Designing a minibinder for coenzyme A pyrophosphatase

The starting design is a 63-residue minibinder that lays a helix across a largely aromatic surface of coenzyme A pyrophosphatase from Aeromonadales, while its first strand pairs with a target strand through backbone hydrogen bonds.

Target sequence: MTLLELETRIKLLPPTADPHLPDHAYPAAVLVPLLQAEQGLELVLTRRSRHLRQHPGQVSFPGGRADSTDSSLWHTALRESFEEIGLAPERCRQLARLRAQHTVSGFALTPFVGVIEGQPEFVLNPAEVEELFRVPLDYVLDLRHHHLFTLRRKGRWHRVVFIRWHGIWIWGITAAVIHQLARQIAR

Starting binder: DELEKLERLEKILDRILEIQKEYGLKPSKVVIDVDEDDEVRLPMNPNEDGDPDSPGLITIKVK

Predicted structure:
Amino acid sequence: MTLLELETRIKLLPPTADPHLPDHAYPAAVLVPLLQAEQGLELVLTRRSRHLRQHPGQVSFPGGRADSTDSSLWHTALRESFEEIGLAPERCRQLARLRAQHTVSGFALTPFVGVIEGQPEFVLNPAEVEELFRVPLDYVLDLRHHHLFTLRRKGRWHRVVFIRWHGIWIWGITAAVIHQLARQIAR
Amino acid sequence: DELEKLERLEKILDRILEIQKEYGLKPSKVVIDVDEDDEVRLPMNPNEDGDPDSPGLITIKVK
């Protein structure tokens, strides 16, 4: 899929309903970063630092909790991306805002699809990010690579999306966001 | 610890894919049973039915 095809499919989607900020949910945002490479569009993902209290070593999008300095959730996504991977905010153009998802940890997570312009040189913050991956967008958007497993935990049933690419597993909210995007733009 | 549980889960998932490929199983309804003494934190999409009694389900404990 080319960038032009992706932009066209996104423009044909019905408007995303704005998330209402519930009283008990903390606003958060992630960047879904797209990079134009010679072999096509690539999705940028990170591996969380082993030193983090929550989800150490998991594959995730750059992002985090909104704070009082943010003028919007888009700015939250850019601020956190700059802190985590050194992505200059002026290099990233917003392509789409995706439907917010509520996490079991109490966050209302809004994903933003962004296009990185040029050839950025990423600078990883080792306190937050252990590793960066560039994954082919066509691979992760192909629903044949999405495994919907049922997890039983403390007597409750949960469906969780898992995606495997080159020996890494993408799952949880990260895979759920990719799955949402893939379902929306496949038709 | 939480990192060890993650590594264990990933090994189980790799094994699931090997079994699915070896036996020609369809993209399947796999059930992962996590015992109560260890906490595995999974961010979840709150929808969709998980029916462990459906044909083709595989239940694997992550202990």

All structures and binding outcomes here are computer predictions, not measurements. Each step makes substitutions in the reference, the best binder so far, and is compared with it.

1. Problem: Ile32 lies against target Phe149 and Leu151, Leu3 grazes target Arg50, Pro56 and Gly57, and Pro52 has no lasting contact. What do Leu3Ile, Ile32Asp and Pro52Ile do? Solution: They are predicted to weaken binding, and the binder cannot be placed reliably. A charge in the greasy site at position 32 is a plausible cause, though it is not tested alone.

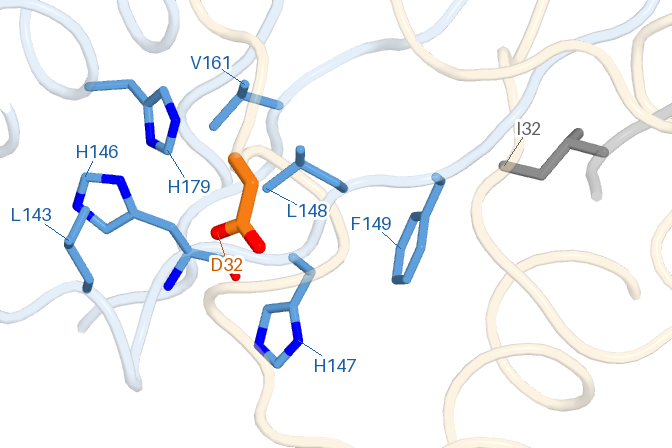
Ile32Asp is overlaid on the earlier pose near target Phe149, with the old side chain gray, the new one orange and target residues blue. Here and below, any dashes link polar atoms that lie close in one sampled model; the text follows the consensus of the predictions, so the two can differ.

2. Problem: Leu6 meets target Gly57, Gln58 and Trp171, and Leu13 meets target Phe149, Phe162 and Trp169; Leu3 is peripheral and Leu42 is off the interface. How do Leu3Trp, Leu6Tyr, Leu13Asn and Leu42Ala fare? Solution: The result is a predicted loss, with no dependable pose. Polar asparagine may suit the aromatic patch poorly, but any of the four could contribute.

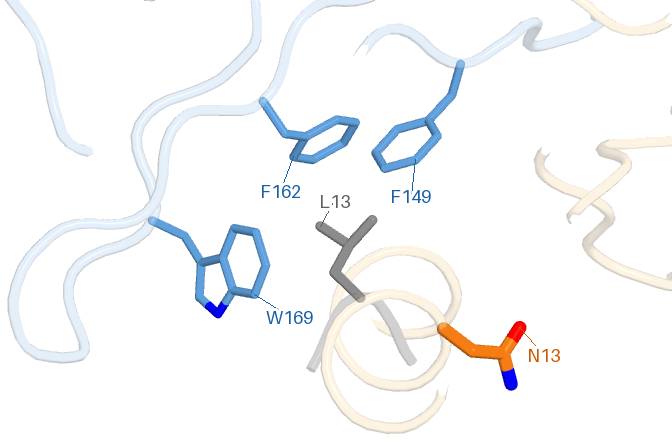
Leu13Asn is shown with target Phe149, Phe162 and Trp169.

3. Problem: Glu10 rests on target Trp169, and Asp35 brushes target Arg153. What follows from Glu10Lys and Asp35Glu? Solution: The variant is predicted to bind more weakly, and its placement is uncertain. Reversing a charge seems a likelier cause than lengthening an acidic side chain.

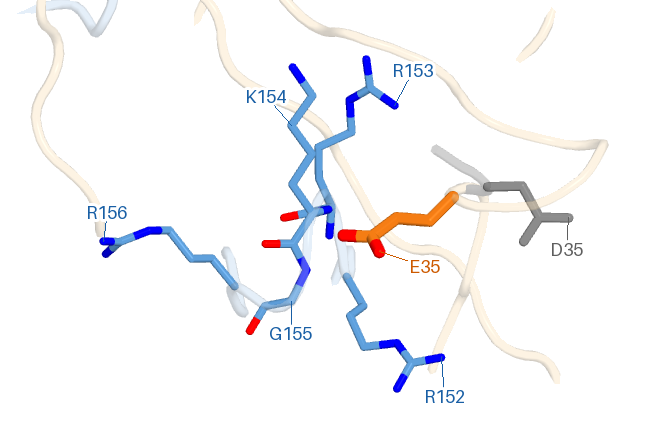
Asp35Glu is overlaid on the earlier pose near target Arg152, Arg153 and Lys154.

4. Problem: Binder Met44, Glu48 and Gly56 make no persistent target contact. What about Met44Tyr, Glu48Phe and Gly56Tyr? Solution: They are predicted to be harmless but no help, so the reference stays. The modelled pose is too uncertain to show whether the new rings find partners.

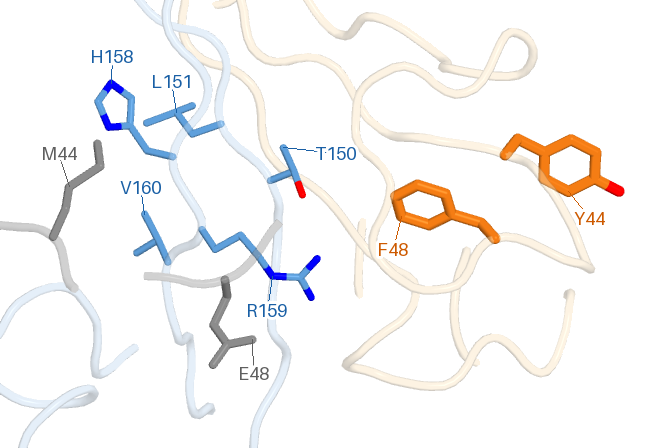
Met44Tyr and Glu48Phe are overlaid on the earlier pose near target Thr150, His158 and Arg159.

5. Problem: Leu17 leans on target Arg164 and Trp169, while binder Gly50 sits in a noncontacting loop. How do Leu17Glu and Gly50Asn compare? Solution: They are predicted to destabilize the complex, and no clear pose emerges. Glutamate may cover the tryptophan less well than leucine, even with an arginine nearby.

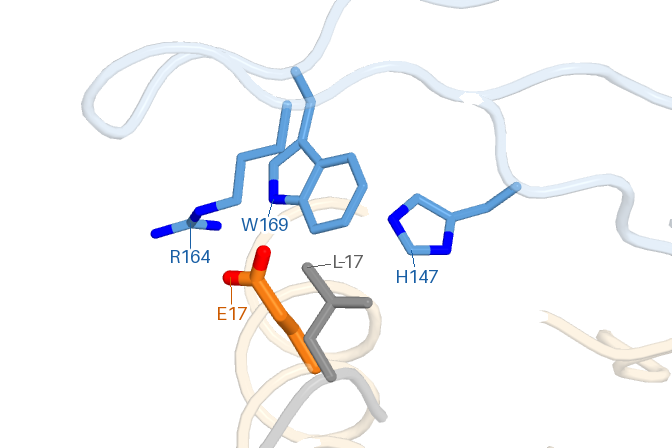
Leu17Glu is shown with target His147, Arg164 and Trp169.

6. Problem: Leu9, in the helix, touches target Trp171. What does Leu9Phe do? Solution: It is predicted to strengthen binding and gives a new reference. The pose shifts, and Phe9 reaches target Phe162 as well as Trp171. The larger ring probably fills this aromatic site better.

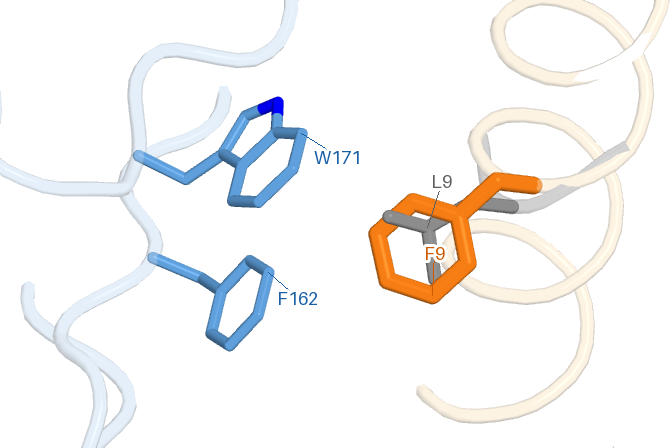
Leu9Phe is shown with target Phe162 and Trp171.

7. Problem: Leu3 now rests against target Arg50, and Phe9 against target Phe162 and Trp171. What comes of Leu3Ile and Phe9Leu? Solution: The pair is predicted to be harmful, leaving no trustworthy pose. Undoing the previous step could explain this, so the effect of Ile3 remains unknown.

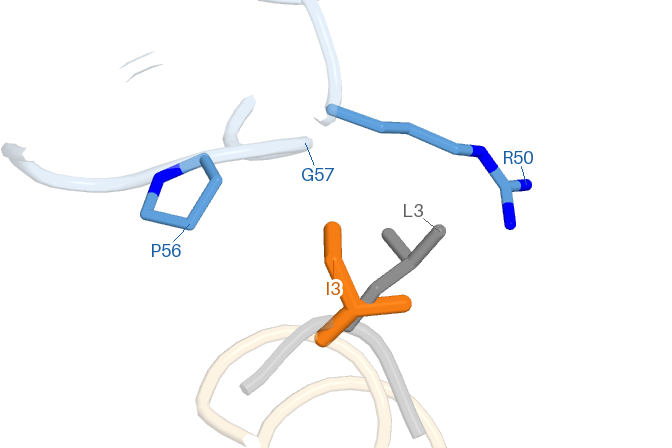
Leu3Ile is shown with target Arg50, Pro56 and Gly57.

8. Problem: Asp14 forms a salt bridge with target Arg164 and a hydrogen bond to target Trp169. How does Asp14Asn fare? Solution: It is predicted to weaken binding, and its contacts cannot be assigned. Asparagine keeps the size but removes the charge, suggesting that the salt bridge matters.

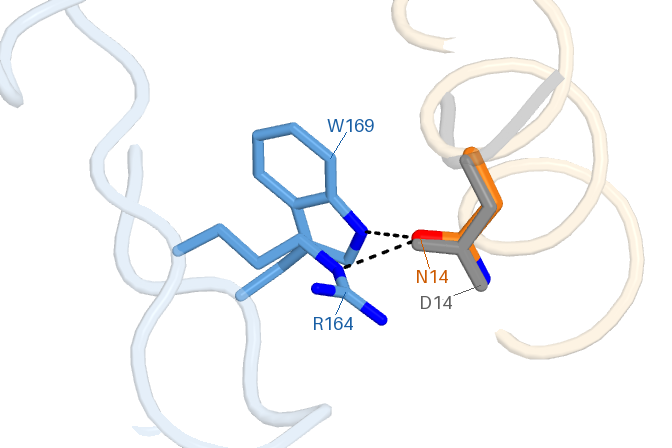
Asp14Asn is shown with target Arg164 and Trp169.

9. Problem: Gln20 skims target Phe149, while binder Lys11, Asp53 and Ile58 have no regular target partner. What do Lys11Arg, Gln20Val, Asp53Ser and Ile58Val bring? Solution: They bring a predicted gain, and all four are kept. None of the new residues holds a target contact, but Pro27 now meets target Phe149 and Ser28 makes a backbone hydrogen bond to target Arg159. Val31 and Ile32 lose touch with target Trp157 and Phe149, respectively. The benefit appears indirect.

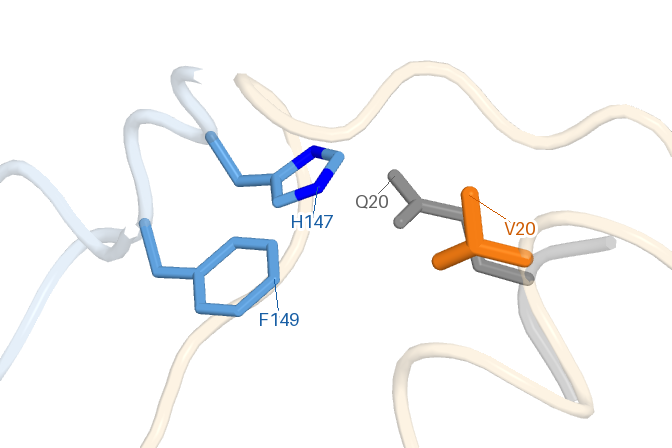
Gln20Val is shown with target His147 and Phe149.

10. Problem: Phe9, Glu10 and Leu17 together cover target His147, Phe162, Arg164, Trp169 and Trp171, with Leu3 at the rim. What happens with Leu3Val, Phe9Tyr, Glu10Asp and Leu17Gln? Solution: A large predicted loss follows, without a reliable pose. Added polarity at positions 9 and 17 and a shorter reach at 10 may all loosen the helix's fit.

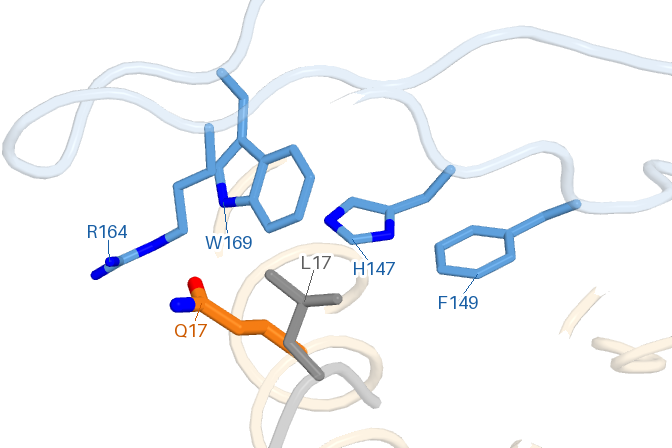
Leu17Gln is overlaid on the earlier pose near target His147, Arg164 and Trp169.

11. Problem: Glu10 lies along target Trp169. What does Glu10Lys do alone? Solution: It is predicted to destabilize the complex greatly, and no settled pose is found. Lysine also has a long stem for packing, so its positive charge is the likely trouble on this arginine-bearing surface.

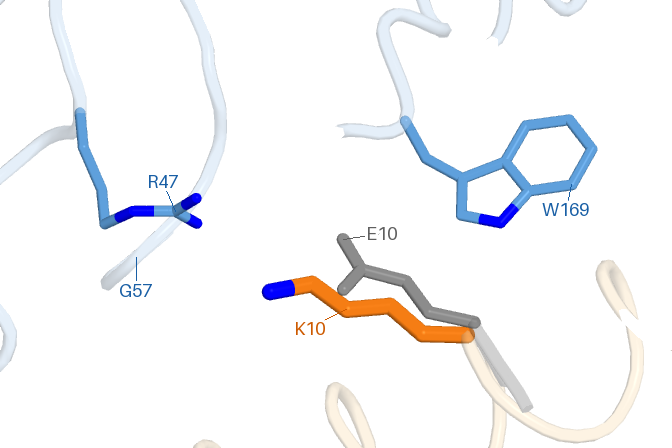
Glu10Lys is shown with target Arg47, Gly57 and Trp169.

12. Problem: Leu6 and Phe9 share target Trp171, among other partners. How do Leu6Met and Phe9Glu fare? Solution: This variant is predicted to bind far more weakly and cannot be positioned with confidence. Burying a carboxylate among aromatic rings is probably costly, although methionine may contribute too.

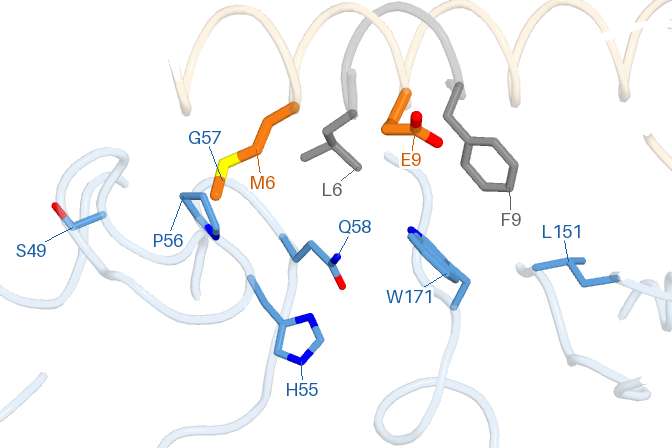
Leu6Met and Phe9Glu are overlaid on the earlier pose near target Gly57, Gln58 and Trp171.

13. Problem: Val30 touches target Phe149 and pairs with the backbone of target Thr150; Ser53 is outside the interface. What follows from Val30Leu and Ser53Asn? Solution: They are predicted to weaken binding sharply. Leu30 keeps both interactions, Val31 and Ile32 regain the contacts lost in step 9, and Ser28 loses its bond to target Arg159. These changes do not explain so large an effect.

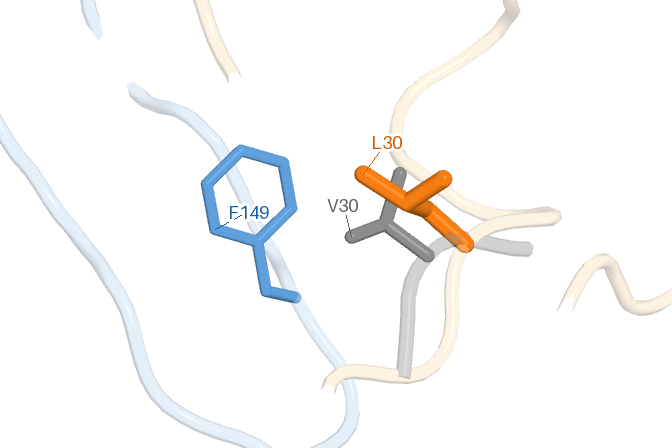
Val30Leu is shown with target Phe149.

14. Problem: Binder Pro43, Leu57 and Lys61 have no sustained target contact. What do Pro43Val, Leu57Ser and Lys61Val do? Solution: They are predicted to stabilize the complex and enter the reference. All remain off the interface, but Glu10 gains a backbone hydrogen bond to target Trp169, and Val20 and Val31 meet target Phe149 and Trp157, respectively. Leu13 and Ile16 leave target Phe149, and Leu17 leaves target Arg164. Valine favors strands, so positions 43 and 61 may steady the binder's sheet.

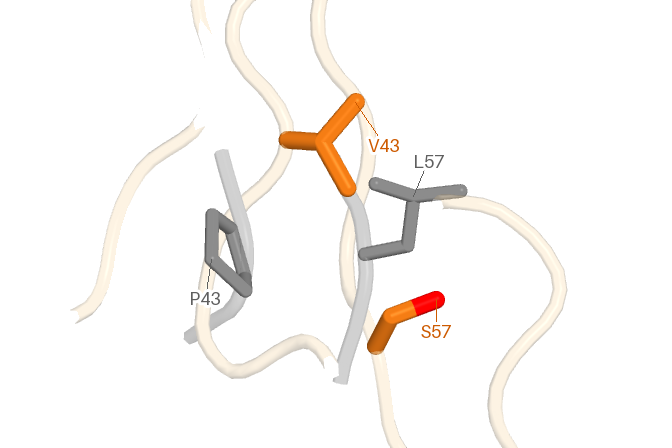
Pro43Val and Leu57Ser are shown with the old binder overlaid on the new pose and no target residue close enough to draw.

15. Problem: Leu6 and Leu13 sit on the target's aromatic patch, Pro27 touches target Phe149, and Asp38 forms a salt bridge with target Arg153. What about Leu6Phe, Leu13Ile, Pro27Met and Asp38Glu? Solution: The set is predicted to be very harmful. All four keep their partners and Met27 adds target His147; Ile16 returns to target Phe149, but Glu10 loses its backbone bond to target Trp169. The new shapes may seat the helix less well, though the contacts leave the cause unclear.

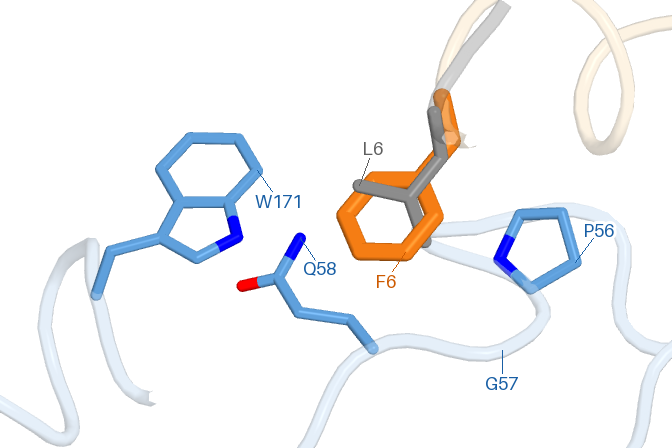
Leu6Phe is shown with target Pro56, Gly57, Gln58 and Trp171.

16. Problem: Met44 and Ile60, in the second and third strands, lack stable target contacts. How do Met44Tyr and Ile60Val compare? Solution: The variant is predicted to bind more tightly and becomes the reference. Neither new residue joins the interface, but Val30 regains a backbone bond with target Thr150, and Ile32 takes over from Phe9 against target Phe162. Repacking within the binder may adjust the strand pairing, with neither substitution clearly responsible.

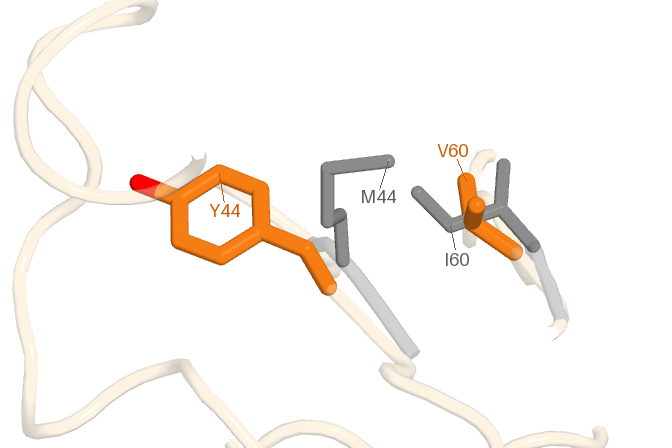
Met44Tyr and Ile60Val are shown with no target residue close enough to draw.

17. Problem: In the pairing strand, Val30 touches target Phe149, Asp33 forms a salt bridge with target Arg152, and Val34 meets target Arg152 and Arg153. What comes of Val30Ile, Asp33Pro and Val34Ile? Solution: The predicted loss is large. Both isoleucines keep the old contacts and Ile34 adds target Leu151, but Pro33 loses the salt bridge. Phe9 and Asp35 gain contacts, while Glu10 loses its hydrogen bonds and Val20 leaves target Phe149. The missing charge and proline's poor fit in a strand may outweigh the added packing.

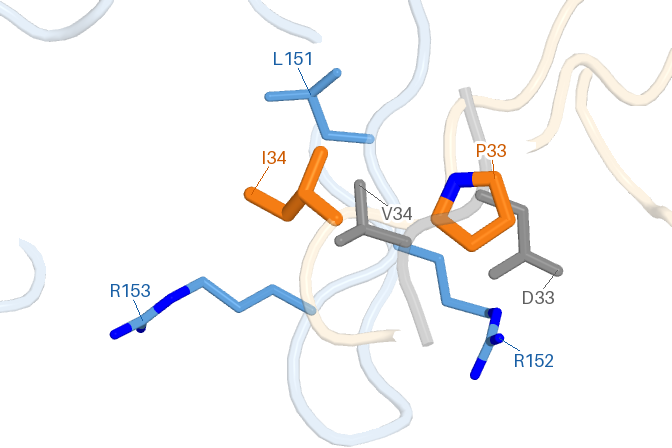
Val34Ile and Asp33Pro are shown with target Leu151, Arg152 and Arg153.

The best design comes from step 16. It has a confidently modelled interface and is predicted to bind far more tightly than the start. It carries Leu9Phe, Lys11Arg, Gln20Val, Pro43Val, Met44Tyr, Asp53Ser, Leu57Ser, Ile58Val, Ile60Val and Lys61Val.

Final binder: DELEKLERFERILDRILEIVKEYGLKPSKVVIDVDEDDEVRLVYNPNEDGDPSSPGSVTVVVK

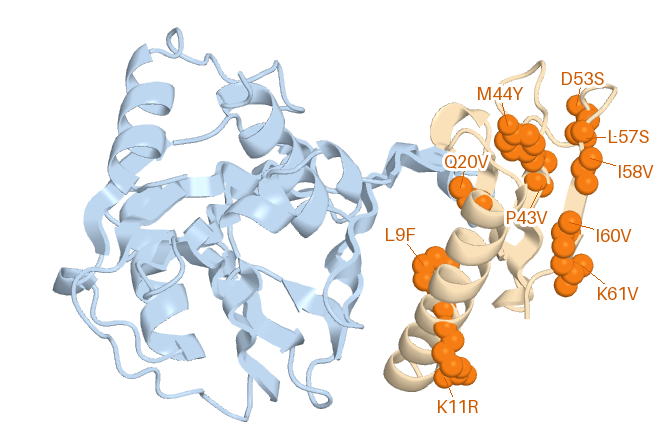
The final complex is shown with the target pale blue, the binder pale orange and side chains that differ from the start as orange spheres.

The predictions favor a helix with a hydrophobic face of Leu6, Phe9, Leu13 and Leu17 over target Phe162, Trp169 and Trp171, accompanied by acidic Glu10 and Asp14. Single substitutions give the clearest evidence: phenylalanine over leucine at 9, glutamate over lysine at 10, and aspartate over asparagine at 14, opposite target Arg164.

They also favor a strand paired with target Thr150 and Arg152, with nonpolar Val30, Val31, Ile32 and Val34 and acidic Asp33. Substitutions away from the interface can help, perhaps by supporting this arrangement. Grouped substitutions suggest, less firmly, what to avoid: polar or charged residues at the hydrophobic positions, proline in the pairing strand, and extra bulk at positions 6 and 30.